User: The target is an SH3 domain-containing protein: MLGATVLTLGTILAATPVAGATDTVARDGRPAVENRGDFAVERSFTTWATNVNVRHNNADYARCNNSPSVANCPNVRGKVNPGESFEAWCQKRGSQTVGGNPYWVYIIRPNFSGWMASYYVDYPDHVLPDTPFC

The starting nanobody, numbered sequentially rather than by an antibody scheme, is: QLQLVESGGGLVQAGGSMRLSCAASRNIFSDIMGWHRQAPGKQRELVAKIIDDLTNYADSVKGRFTISRDNTKNTVYLQMNSLKVEDTAVYYCAAYSIRTRKDYWGQGTQVTVSS

Here is the predicted structure of the unmutated complex.
Amino acid sequence: MLGATVLTLGTILAATPVAGATDTVARDGRPAVENRGDFAVERSFTTWATNVNVRHNNADYARCNNSPSVANCPNVRGKVNPGESFEAWCQKRGSQTVGGNPYWVYIIRPNFSGWMASYYVDYPDHVLPDTPFC
Amino acid sequence: QLQLVESGGGLVQAGGSMRLSCAASRNIFSDIMGWHRQAPGKQRELVAKIIDDLTNYADSVKGRFTISRDNTKNTVYLQMNSLKVEDTAVYYCAAYSIRTRKDYWGQGTQVTVSS
């Protein structure tokens, strides 16, 4: 087939962000889908809040993954702000409710990934669309 | 750069089990790792992917296949149980570096399931 940086029929990036071929497509204007190929997730989101922590537990992945919360996911891997889109990998109920929302979402940014309270996702419902449960 | 080398493929009877291994030439802590497969005459398809020990599977393999990783050995595994003839394909290990936004692919290992 096409190997690394393989040329295929489909590729590129992005829906809710700027239209210009940016869904699976780059936020900087270049196609992001091609770089992620078959690993791409289908949906991107943004946040309404500033400095939202993205967390994991670097010493105990399972504790965090099994039941997301600040206590179980003490390591801050990065922060997201409005205008900084992120991809949702999966979601689940955590052991901590934030803003009345018991769900947490595992998110991916270009330089880090981890769990974020779904309350901070710019979406009106607790359960995010197009995001599988894990 | 990242090199990926698959092993463990071969011939297996339907209903049997097989484990594939993918050795990476560096740590894979911050990578999305995955297995893809391509049967003759078909497009390559994602089988399973993993990041931070969180897993996603293609519907066709859920409950039968398990992806896992061992970061101390820089290795990703695919445990395949209850194999079916339609699982026959070349299986490719793949990585996506979140940091550099680059894909890496192994050369593939053949899995043949006989009835």

Reply: All structures and outcomes here are computed predictions, with no binding measurements behind them.

User: Binder L54 in CDR2 rests against target N65, W89, Y106 and W115, while D103 in CDR3 grazes target R36, G37 and F39. What do L54Y and D103H do?

Reply: They are predicted to weaken binding greatly, so the start remains the reference. No reliable pose emerges. Tyrosine may be too large for leucine's pocket, though D103H could contribute.

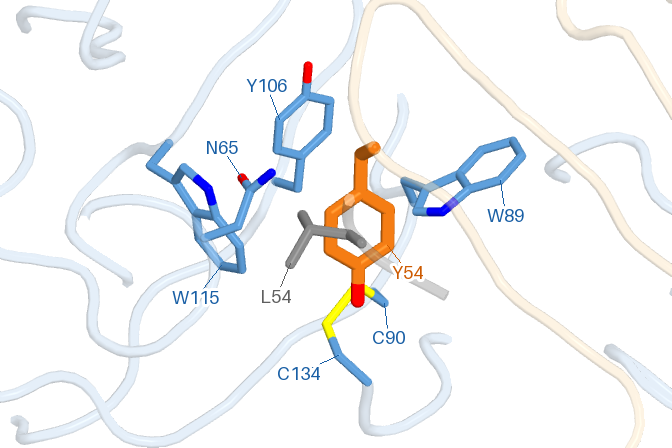
L54Y, with the old side chain gray, the new one orange, and target residues including W89, Y106 and W115 blue. Only one of the repeated predictions is pictured each time, with dashes for its possible hydrogen bonds; some don't hold up in repeat predictions, and the text doesn't count them.

User: What about I50Y and D53S in CDR2? I50 brushes target W89, and D53 lies against target Y61.

Reply: This variant is predicted to weaken binding. The new residues keep similar contacts, but the binder shifts and its N56 loses packing against target W89, a possible cause.

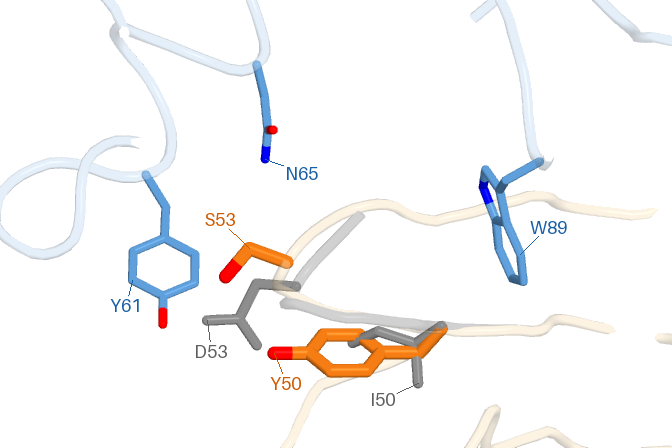
D53S and I50Y near target Y61, N65 and W89, with the earlier binder superimposed.

User: And I51L with A94R? I51 in CDR2 contacts target W89 and Y106, and A94 in CDR3 contacts target F39.

Reply: Together they are predicted to strengthen binding, and this becomes the reference. In a shifted pose, L51 also reaches target I108, R94 hydrogen-bonds to target N35's backbone, and L54's backbone bonds to target W89. Leucine may fill this hydrophobic patch better, though either replacement could be responsible.

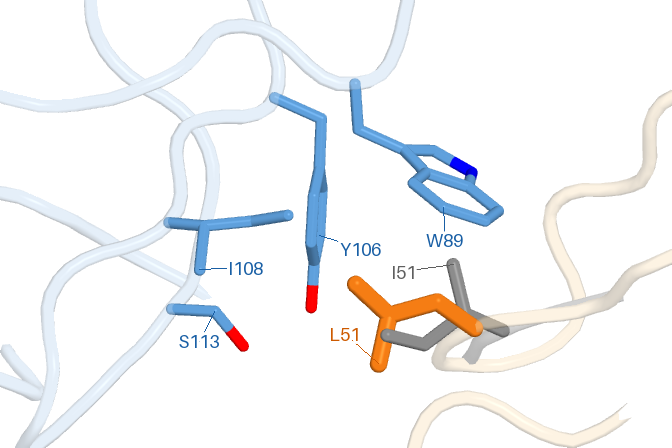
I51L beside target W89, Y106 and I108.

User: Binder N56 in CDR2 skims target W89 and P132, and D103 skims target R36. How do N56L and D103E fare?

Reply: Binding is predicted to strengthen, and both enter the reference. L56 settles against target W89 and P132, while E103 makes no lasting contact. The gain probably comes from matching a nonpolar side chain to those rings.

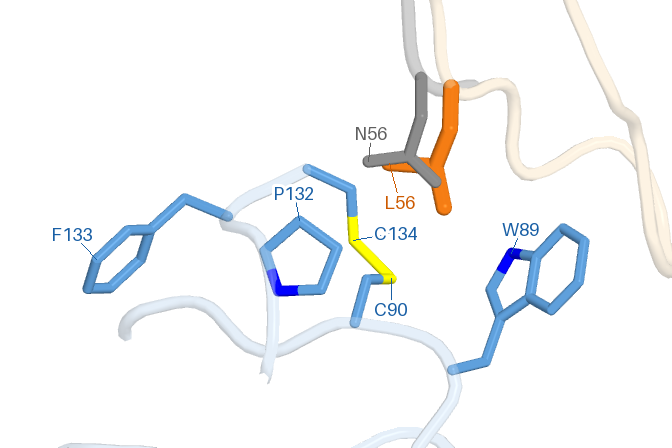
N56L beside target W89 and P132.

User: What follows from G34M, R94A and Y96L? G34 in CDR1 grazes target F39. In CDR3, R94 contacts target F39, and Y96 contacts target F39 and A40.

Reply: The trio is predicted to strengthen binding and joins the reference. None of the new residues touches the target steadily, but the binder moves: its K49 forms a salt bridge with target E42, and its framework L46 reaches target A40. The benefit may come from this repositioning.

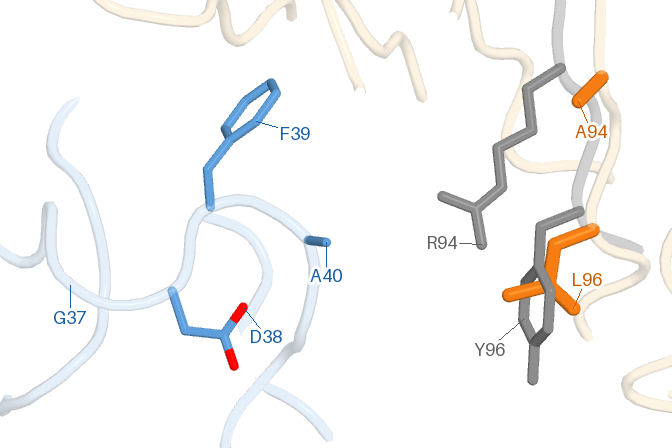
R94A and Y96L near target F39 and A40.

User: Consider D53G and L54I. D53 brushes target Y61 and N65. L54 sits among target N65, W89, C90, Y106 and W115, with a backbone hydrogen bond to W89.

Reply: These replacements are predicted to weaken binding. I54 keeps most of the pocket contacts but loses that bond, and G53 only grazes target N65. Branching near the backbone may fit poorly, or glycine may loosen the loop.

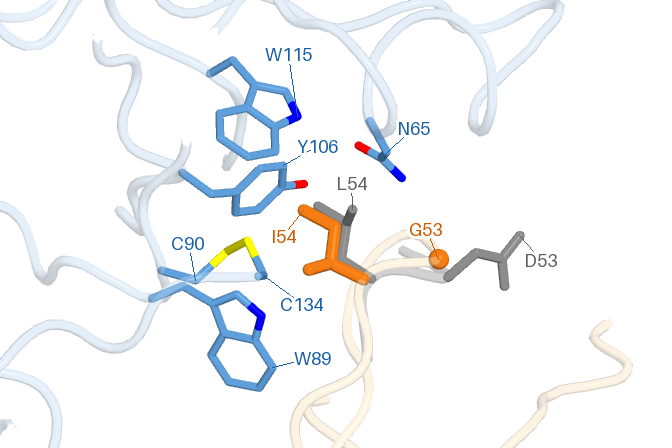
L54I and D53G near target N65, W89 and W115, with the earlier binder superimposed.

User: What if L56N and L96Y restore two starting residues? L56 contacts target F39, W89 and P132, while L96 has no steady partner.

Reply: That is predicted to weaken binding sharply. N56 retains only target P132, and Y96 hardly reaches target F39. The pose changes, pulling binder L46 off target F39 and A40. Losing leucine's hydrophobic packing plausibly explains part of the drop.

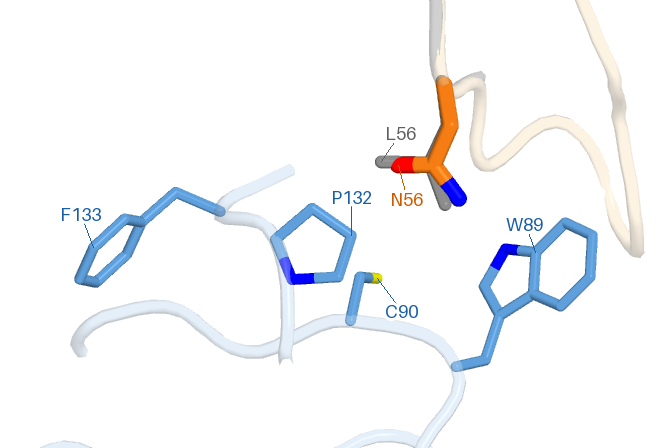
L56N near target W89 and P132, with the earlier binder superimposed.

User: Binder D52 in CDR2 contacts target Y61, forms a salt bridge with target R77, and hydrogen-bonds to target N65, Y106 and S113. Its neighbor D53 touches the target only lightly. What about D52P and D53F?

Reply: Predicted binding weakens greatly, and no dependable pose is found. Proline cannot reproduce aspartate's charge or side-chain hydrogen bonds, which likely matters, although F53 may contribute.

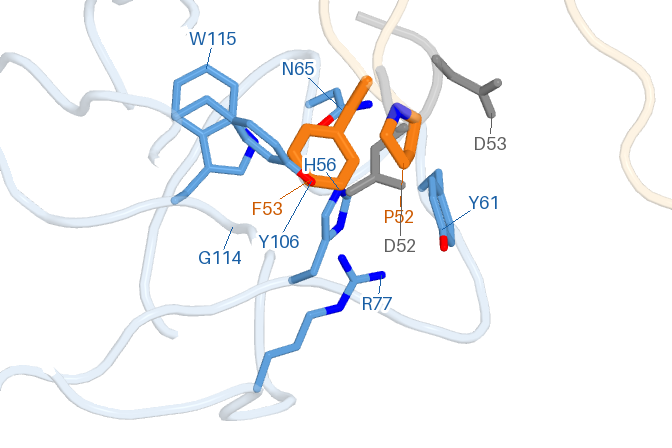
D52P and D53F superimposed on the earlier pose, near target Y61, R77 and Y106.

User: Suppose D53F comes with L56T. D53 skims target Y61 and N65, and L56 lies against target F39, W89 and P132.

Reply: The pair is predicted to weaken binding. F53 packs against target Y61, but T56 holds only target P132, and the contacts rearrange much as with L56N. This again suggests that position 56 needs a larger, nonpolar side chain.

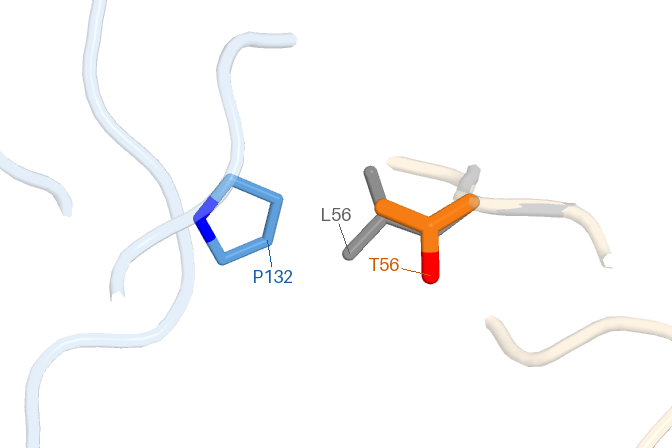
L56T near target P132, with the earlier binder superimposed.

User: How about D52M and L54A, where D52 pairs with target R77 and L54 fills the pocket beside target W89?

Reply: A large weakening of binding is predicted. Both backbone hydrogen bonds survive, but M52 loses the salt bridge and the bonds to target Y106 and S113, while A54 loses the pocket packing. Backbone contacts apparently cannot compensate for the side chains.

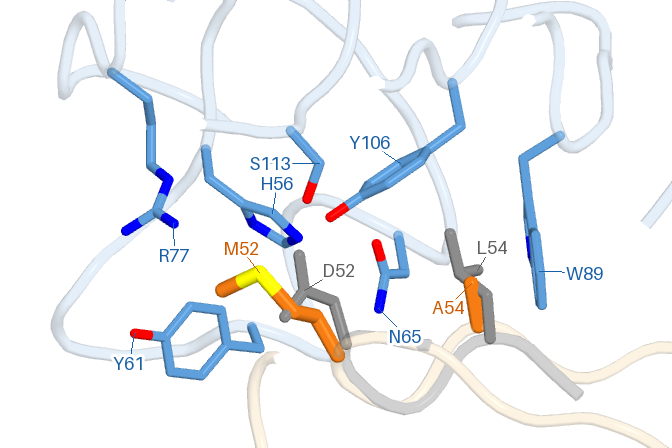
D52M and L54A near target R77, W89 and Y106.

User: T55 in CDR2 grazes target C134, and I98 in CDR3 rests on target I108 and P110. What happens with T55A and I98F?

Reply: Predicted binding is essentially unchanged, so the reference stays. A55 has no steady contact, and F98 keeps isoleucine's partners, suggesting room for a larger hydrophobic group. Binder D52 trades its bonds to target R77, Y106 and S113 for ones to target H56 and N65, perhaps an even exchange.

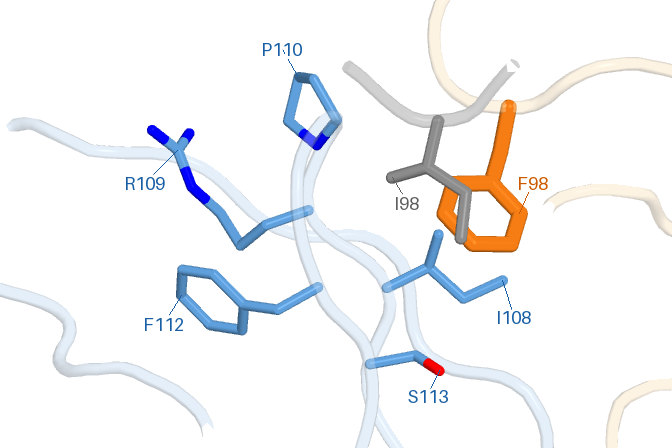
I98F beside target I108 and P110.

User: And I32A with L51I? I32 in CDR1 touches target W89, and L51 touches target W89, Y106 and I108.

Reply: This variant is predicted to weaken binding substantially. Both positions keep their partners, so their own contacts do not explain it. Elsewhere, binder L54 loses its hold on target W89, and binder I98 leaves target P110. Altered side-chain shapes may disturb the surrounding fit.

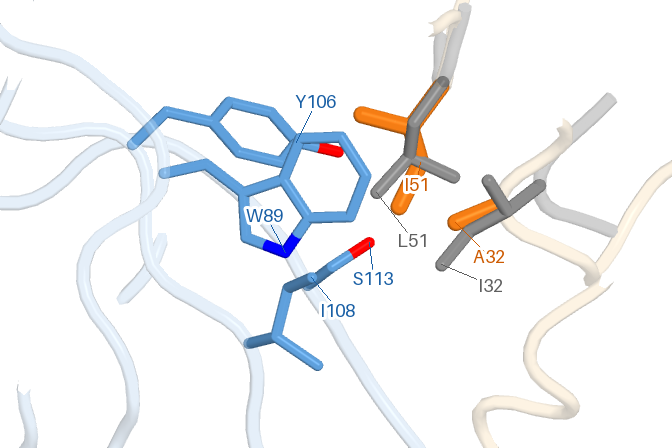
L51I and I32A near target W89, Y106 and I108.

User: In CDR2, Y57 brushes target F39 and A58 sits against it. What do Y57D and A58G do?

Reply: They leave predicted binding about the same and are not kept. D57 gains a backbone hydrogen bond to target R36, possibly offsetting G58's looser contact with target F39.

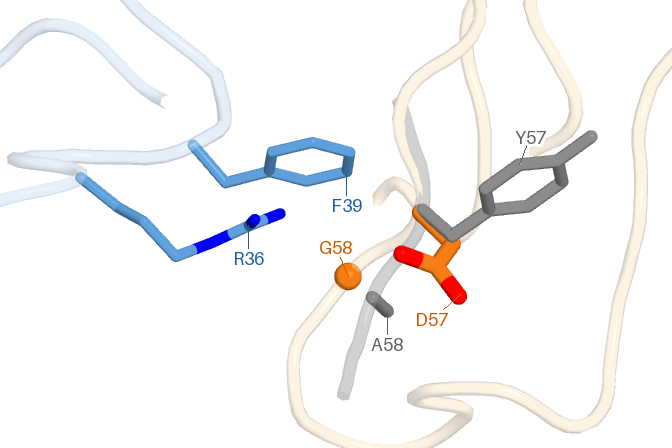
Y57D and A58G near target R36 and F39.

User: What of L54P, Y57F and R99F? L54 occupies the pocket beside target W89, Y57 skims target F39, and R99 in CDR3 skims target P110 and N111.

Reply: Together they are predicted to weaken binding severely. P54 keeps the pocket contacts, F57 has no stable partner, and F99 lies against target P110 and N111. However, binder L51 leaves target Y106, and binder D52 loses its backbone bond to target N65. Proline may distort the loop they share.

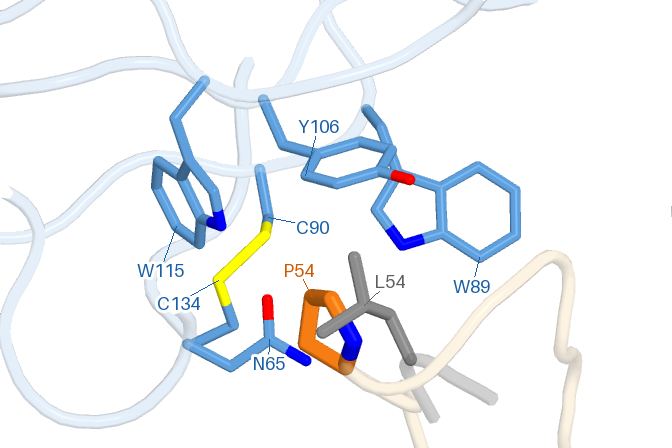
L54P near target W89, Y106 and W115, with the earlier binder superimposed.

User: How do D52P and I98P fare? D52 bonds to target N65, R77, Y106 and S113, and I98 contacts target I108 and P110.

Reply: Binding is predicted to weaken greatly. In a shifted pose, P52 merely grazes target Y61, and P98 keeps only target I108. Losing aspartate's polar network is a likely cause, consistent with the other replacements there, though none isolates it.

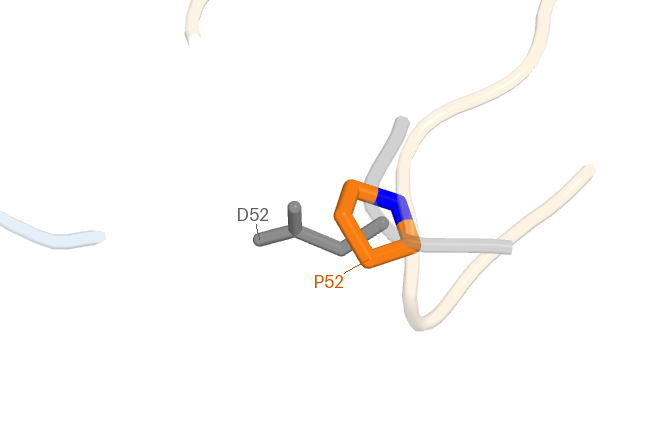
D52P, with the earlier binder superimposed on the new pose.

User: Which design is best overall, and what does this target want?

Reply: The best carries G34M, I51L, N56L, Y96L and D103E, with position 94 back to alanine. It has a confidently modelled interface and is predicted to bind far more strongly than the start: QLQLVESGGGLVQAGGSMRLSCAASRNIFSDIMMWHRQAPGKQRELVAKILDDLTLYADSVKGRFTISRDNTKNTVYLQMNSLKVEDTAVYYCAALSIRTRKEYWGQGTQVTVSS

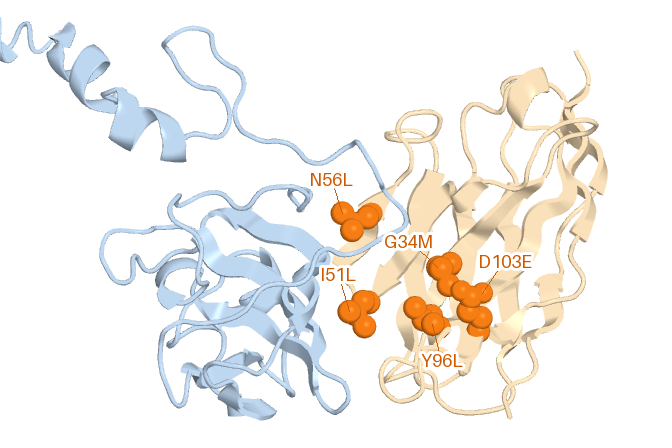
The whole complex, with the target pale blue, the binder pale orange, and side chains that differ from the start as orange spheres.

The predictions favor an interface carried by CDR2. Leucines at binder positions 51, 54 and 56 surround target W89, supported by binder I32, while aspartate at 52 engages target R77, Y106 and S113. Around this core, binder K49 and R101 pair with target E42 and E87, and binder L46 covers target F39 and A40. Either isoleucine or phenylalanine at binder position 98 suits target I108 and P110.

Because replacements come in groups, single-position lessons remain inferences. Still, the predictions disfavor proline at binder positions 52 or 54, removing the charge at 52, changing leucine's size or branching at 54, and small polar residues at 56.